# Designing a nanobody against a DUF2835 protein

The target was a DUF2835 domain-containing protein from Colwelliaceae.

Target sequence: MKYYFSLYISREDFMPYYTGRVSTVVTRATNGQRVQFPAMYLRKFMTNSGVKGHFCLETDNNKFISLEKI

Starting nanobody, numbered sequentially along the chain: QVQLVESGGGLVQAGGSLRLSCTASGRSIEEFNVAWFRQAPGKERDRVSAIGTLADDTWYHDSVKGRFTISRDNAKNTVYLQMNSLKPEDTAVYYCAAEPPILGSGSDEYDYWGQGTQVTVSS

All structures here were computed, so every effect on binding is a prediction rather than a measurement.

## The CDR3 loop

We began with Pro101→Leu in the binder's CDR3, and the mutant was expected to be a much weaker binder than the starting design. The proline had rested against the target's Ile9 and made a backbone hydrogen bond to its Thr27. With leucine, no reliable binding pose emerged. Perhaps the longer side chain did not fit, and we kept the proline.

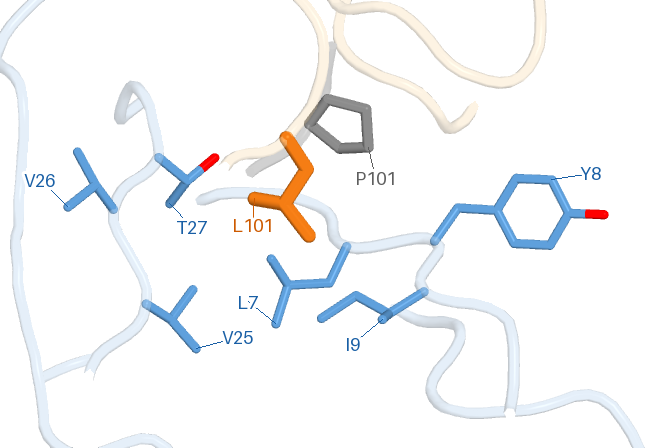
Pro101→Leu near the target's Ile9 and Thr27, with the old side chain gray, the new one orange and target residues blue. In every panel, a dashed line is a polar contact in that particular model; the text follows the consensus of the predictions, so the two can differ.

Further along the loop, Asp108→Trp was less likely to bind, by the model. The aspartate had held the target's Arg28 through a salt bridge and a backbone hydrogen bond, while leaning on its Arg34. Tryptophan is bulky and uncharged, so it could not supply that salt bridge, and the mutant could not be placed with confidence.

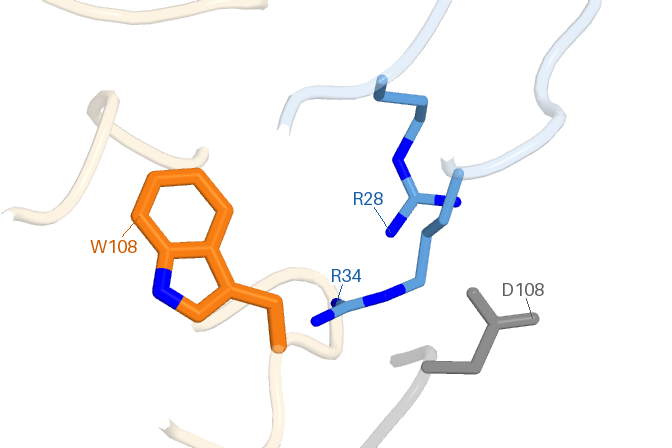
Asp108→Trp laid onto the earlier pose, with the target's Arg28 and Arg34.

With Gly104→Ser, the modelled interaction was essentially unchanged. Both residues made a backbone hydrogen bond to the target's Arg34, so the small added side chain apparently mattered little. The starting design remained the current lead.

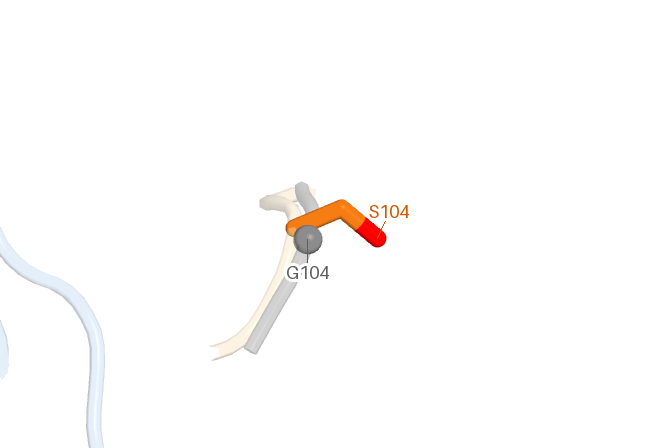
Gly104→Ser in close-up.

Next door, Leu103→Lys was superior by the score and became the current lead. Leucine had lain across the target's Val26, Thr27, Arg28 and Arg34. Lysine gave up that packing and brought a positive charge near Arg34, though it kept the backbone pairing with Val26.

Those changes hardly explained a gain, but the loop had also adjusted. The binder's Ile102 now reached the target's Leu7 and Phe14, and its Gly104 bonded to Tyr17 instead of Arg34. The benefit may have come from better seating of these neighbours.

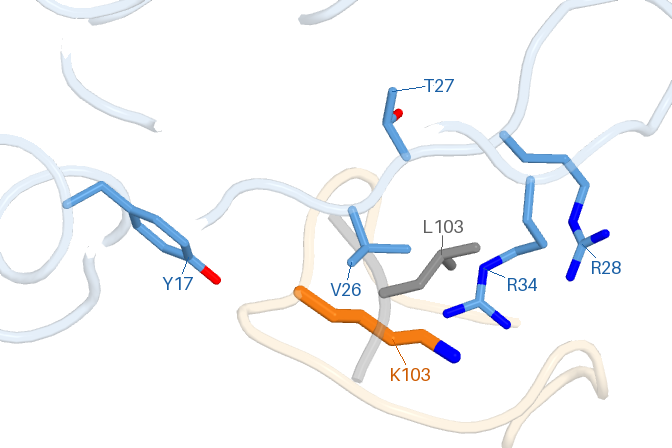
Leu103→Lys among the target's Tyr17, Val26, Thr27, Arg28 and Arg34.

On that background, Asp108→Glu made the modelled interaction much weaker. Glutamate kept the negative charge that had paired with the target's Arg28, yet no dependable pose was found. Taken with the tryptophan mutant, this suggested that aspartate's short reach mattered, and that charge alone was not enough.

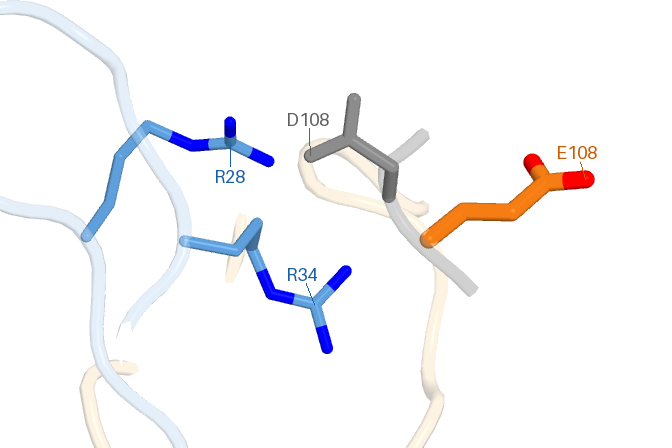
Asp108→Glu laid onto the earlier pose, with the target's Arg28 and Arg34.

The Ile102→Ala mutant was far less likely to bind, by the model. Isoleucine had nestled among the target's Leu7, Ile9, Phe14, Tyr17 and Val25, a hydrophobic patch assembled from strands and a helix. Alanine only grazed this surface, and the binder's Pro101 and Leu54 lost packing too. A single methyl group probably left too much of the patch unfilled.

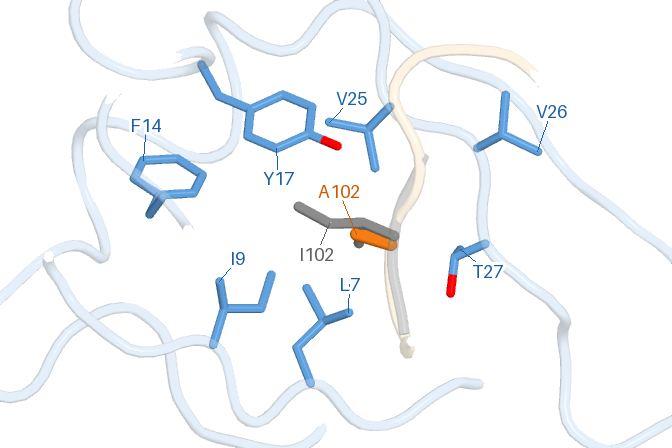
Ile102→Ala beside the target's Leu7, Ile9, Phe14, Tyr17 and Val25.

## The CDR1 loop

In CDR1, Glu31→Ser was expected to be a stronger binder, and we carried it forward alongside Lys103. Glutamate had made no steady contact, and serine merely brushed the target's Asp13. The pose shifted, however. The binder's Arg27 formed a salt bridge with Asp13, its Glu30 settled against the target's Tyr8, and its Asn33 bonded to the backbone of the target's Val26.

A few CDR2 contacts were lost in exchange. Removing a negative charge near Asp13 plausibly let CDR1 come closer.

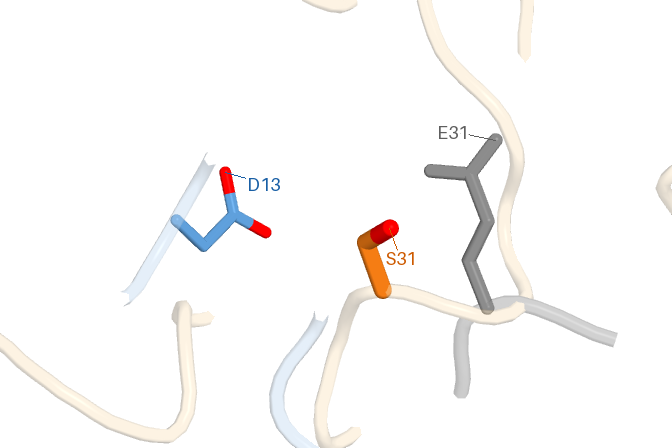
Glu31→Ser beside the target's Asp13.

Ser28→Thr, in the same binder loop, was inferior to the current lead by the score. Neither residue touched the target consistently, and the binder's Ser31 even gained packing on the target's Tyr8. The contacts did not explain the decline, and we stayed with serine.

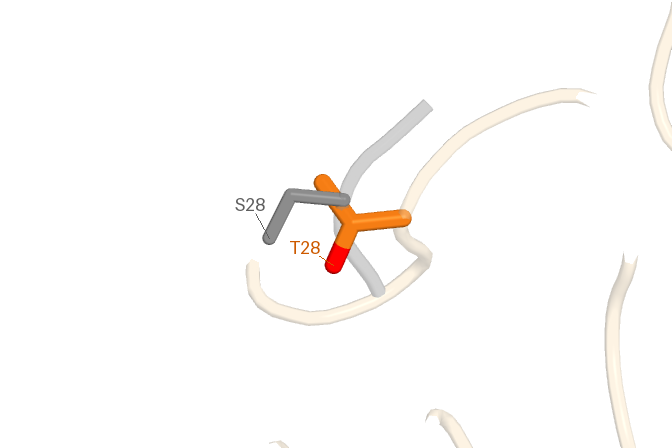
The binder's Ser28→Thr replacement in close-up.

## Back along CDR3

The modelled interaction got weaker with Gly104→Tyr. In the current lead, this glycine made a backbone hydrogen bond to the target's Ser23, whereas tyrosine only skimmed its Tyr17 and Val26. The binder shifted, gaining CDR2 packing but losing the recently acquired CDR1 contacts. Since serine had been tolerated earlier, the large ring was a likely culprit.

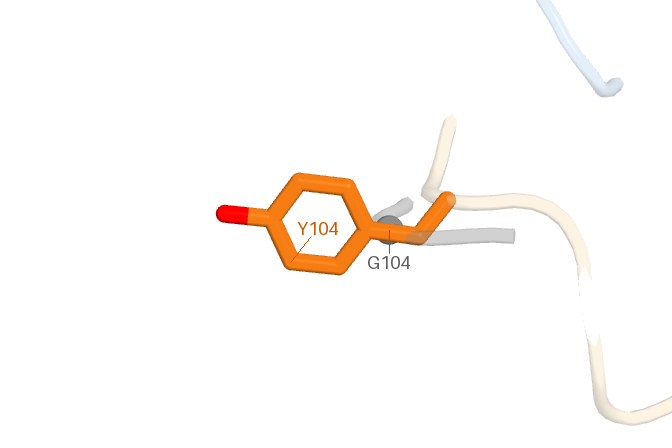
Gly104→Tyr, with the earlier binder laid onto the new pose.

Ile102→Met gave a mutant expected to be a much weaker binder. By now the isoleucine sat against the target's Ile9, Phe14, Val22 and Ala39. Methionine kept most of these, traded Ala39 for Tyr17 and Val25, and came with new CDR1 hydrogen bonds, while the binder's Leu54 lost the target's Leu7 and Tyr8.

So plentiful contacts were no guarantee. A flexible, unbranched chain may have suited the patch less well than isoleucine's compact shape.

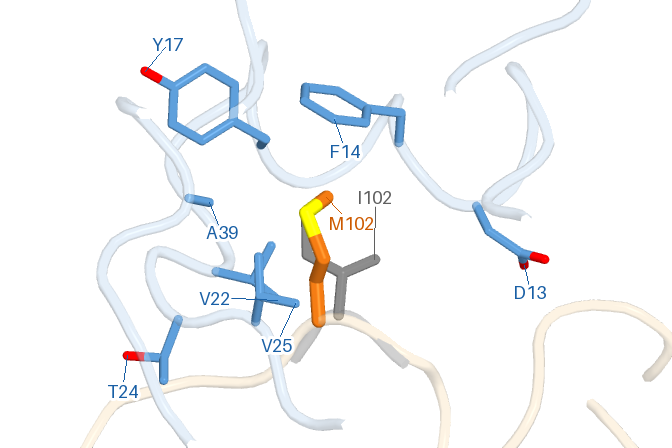
Ile102→Met among the target's Phe14, Tyr17, Val22, Val25 and Ala39.

Pro101→Leu then came up again on the current lead, and was far inferior by the score. This time there was a pose to inspect. Leucine preserved proline's packing on the target's Ile9 and backbone pairing with Val26, and also reached Leu7 and Thr27. Nothing in those contacts accounted for the drop, although crowding between the two target strands was a possibility.

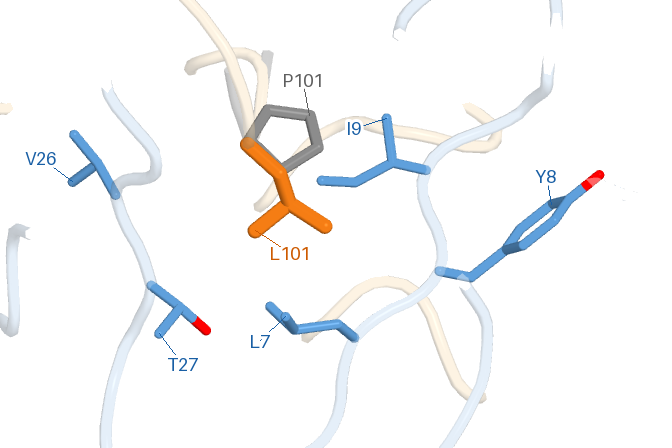
Pro101→Leu near the target's Leu7, Ile9, Val26 and Thr27.

By the model, Ile102→Val was less likely to bind. Valine, one carbon smaller, kept the target's Ile9 but exchanged Phe14, Val22 and Ala39 for Leu7, Tyr17 and Val25. The pose moved, and the binder's Glu30 and Asn33 lost their contacts. The penalty was milder than with alanine or methionine, consistent with a preference for a branched side chain of isoleucine's size.

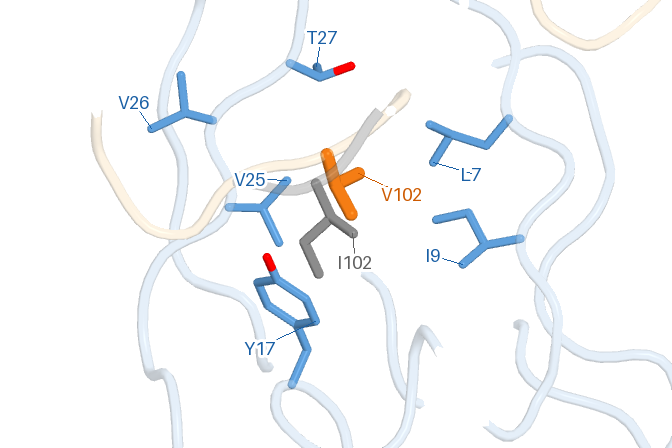
Ile102→Val with the earlier binder laid onto the new pose, near the target's Leu7, Ile9, Tyr17 and Val25.

With Pro101→Ala, the modelled interaction got stronger, and this mutant took over as the current lead. Alanine retained both the packing on the target's Ile9 and the backbone pairing with Val26. Elsewhere, the binder's Ser31 engaged the target's Ser10 and Asp13, and its Glu109 formed a salt bridge with Arg34.

The leucine mutant had gained those same Ser31 contacts, so they could not be the whole explanation. More likely, this position favored a small residue, and alanine let the loop settle without added bulk.

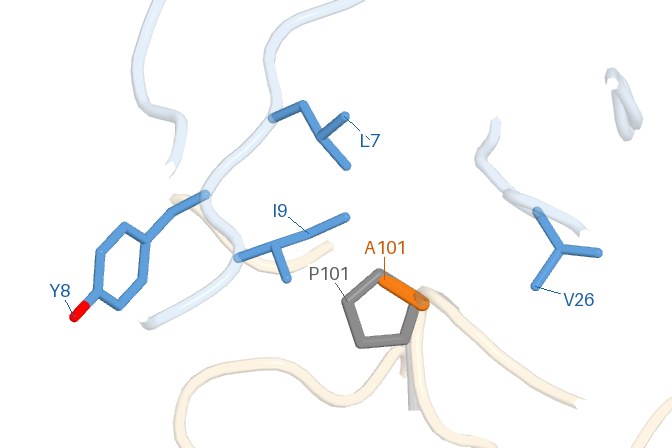
Pro101→Ala near the target's Leu7, Tyr8, Ile9 and Val26.

Tyr110→Phe was about level with the current lead by the score. The tyrosine had only a glancing contact with the target's Arg28, and phenylalanine had no steady one. The hydroxyl seemed to contribute little, and the replacement was not adopted.

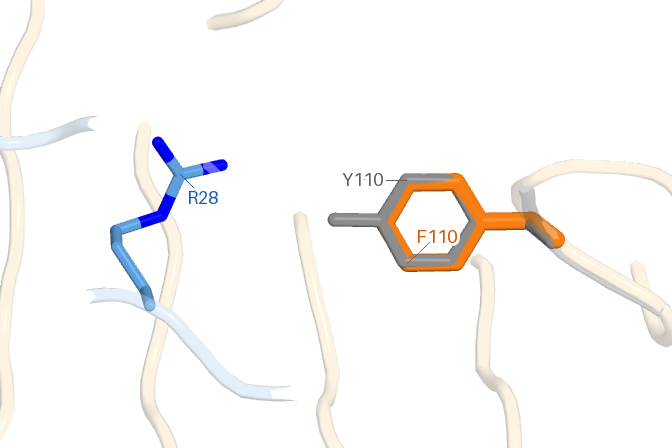
Tyr110→Phe beside the target's Arg28.

## CDR2 and the CDR3 flank

In CDR2, the Asp57→Asn mutant was expected to be a stronger binder and became the current lead. Aspartate had been only loosely in touch with the target's Ser6, Thr27 and Arg28. Asparagine made hydrogen bonds to the backbone of both Ser6 and Arg28, linking two strands.

An amide can donate hydrogen bonds as well as accept them, which a charged carboxylate cannot, and that probably suited this exposed backbone. The binder's Asp56 also gained a bond to the target's Ser6, and its Ser31 one to Asp13.

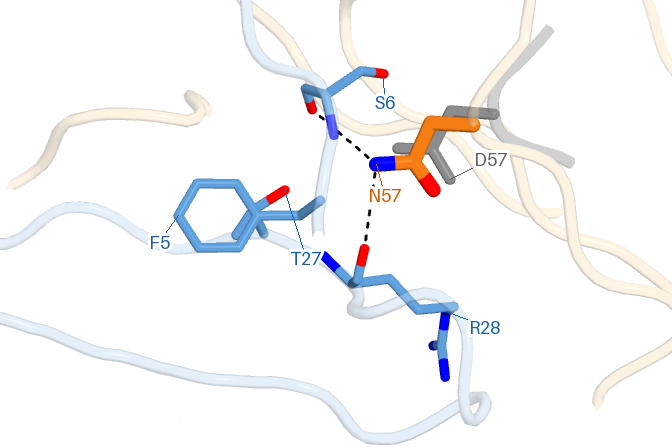
Asp57→Asn among the target's Phe5, Ser6, Thr27 and Arg28.

Over in CDR3, Ser105→Pro left the mutant far less likely to bind, by the model. Serine had lightly touched the target's Ser23 and Thr24, and proline packed against Thr24, so the contacts offered no clear cause. Proline restricts the backbone and lacks an amide hydrogen, which may have disturbed the adjoining stretch of loop.

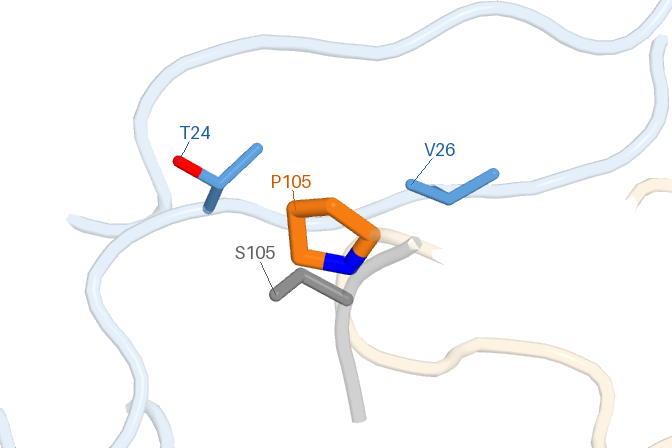
Ser105→Pro with the earlier binder laid onto the new pose, near the target's Thr24 and Val26.

## What this target wants from a binder

The best design overall combined Glu31→Ser, Asp57→Asn, Pro101→Ala and Leu103→Lys. It was expected to be a much stronger binder than the starting nanobody, and its interface was modelled with confidence.

Final sequence: QVQLVESGGGLVQAGGSLRLSCTASGRSIESFNVAWFRQAPGKERDRVSAIGTLADNTWYHDSVKGRFTISRDNAKNTVYLQMNSLKPEDTAVYYCAAEPAIKGSGSDEYDYWGQGTQVTVSS

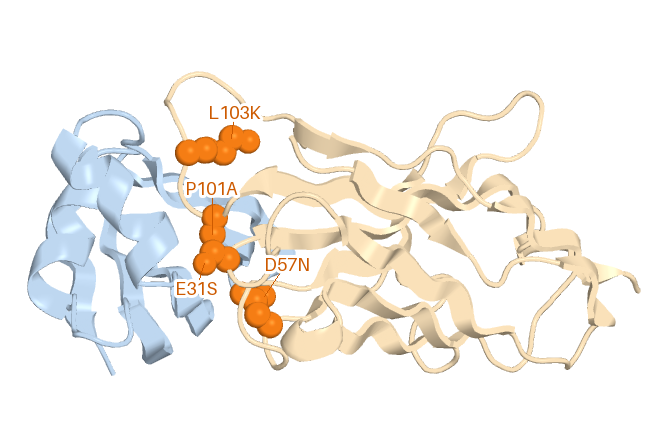
The final complex, with the target pale blue, the binder pale orange and side chains that differ from the start as orange spheres.

The predictions favored a CDR3 that paired its backbone with the target's Ser23, Thr24 and Val26 and set Ile102 against the target's Ile9, Phe14, Val22 and Ala39. Around that isoleucine, they preferred a small alanine at binder position 101, lysine over leucine at 103, and glycine or serine at 104. The binder's Glu99 supplied a salt bridge to the target's Arg34, though it was never varied.

In the other loops, the predictions favored neutral polar side chains at two positions: Ser31 facing the target's Ser10 and Asp13, and Asn57 reaching the backbone of its Ser6 and Arg28. The binder's Arg27 paired with Asp13, while its Thr53 and Leu54 lay along the target strand carrying Tyr8.

They disfavored bulk at binder positions 101 and 104, every alternative tried for Ile102, proline at 105 and threonine at 28. They also favored keeping Asp108, although it no longer made a steady contact in the final model. Throughout, side chains of fitting size and shape appeared to count for more than extra contacts.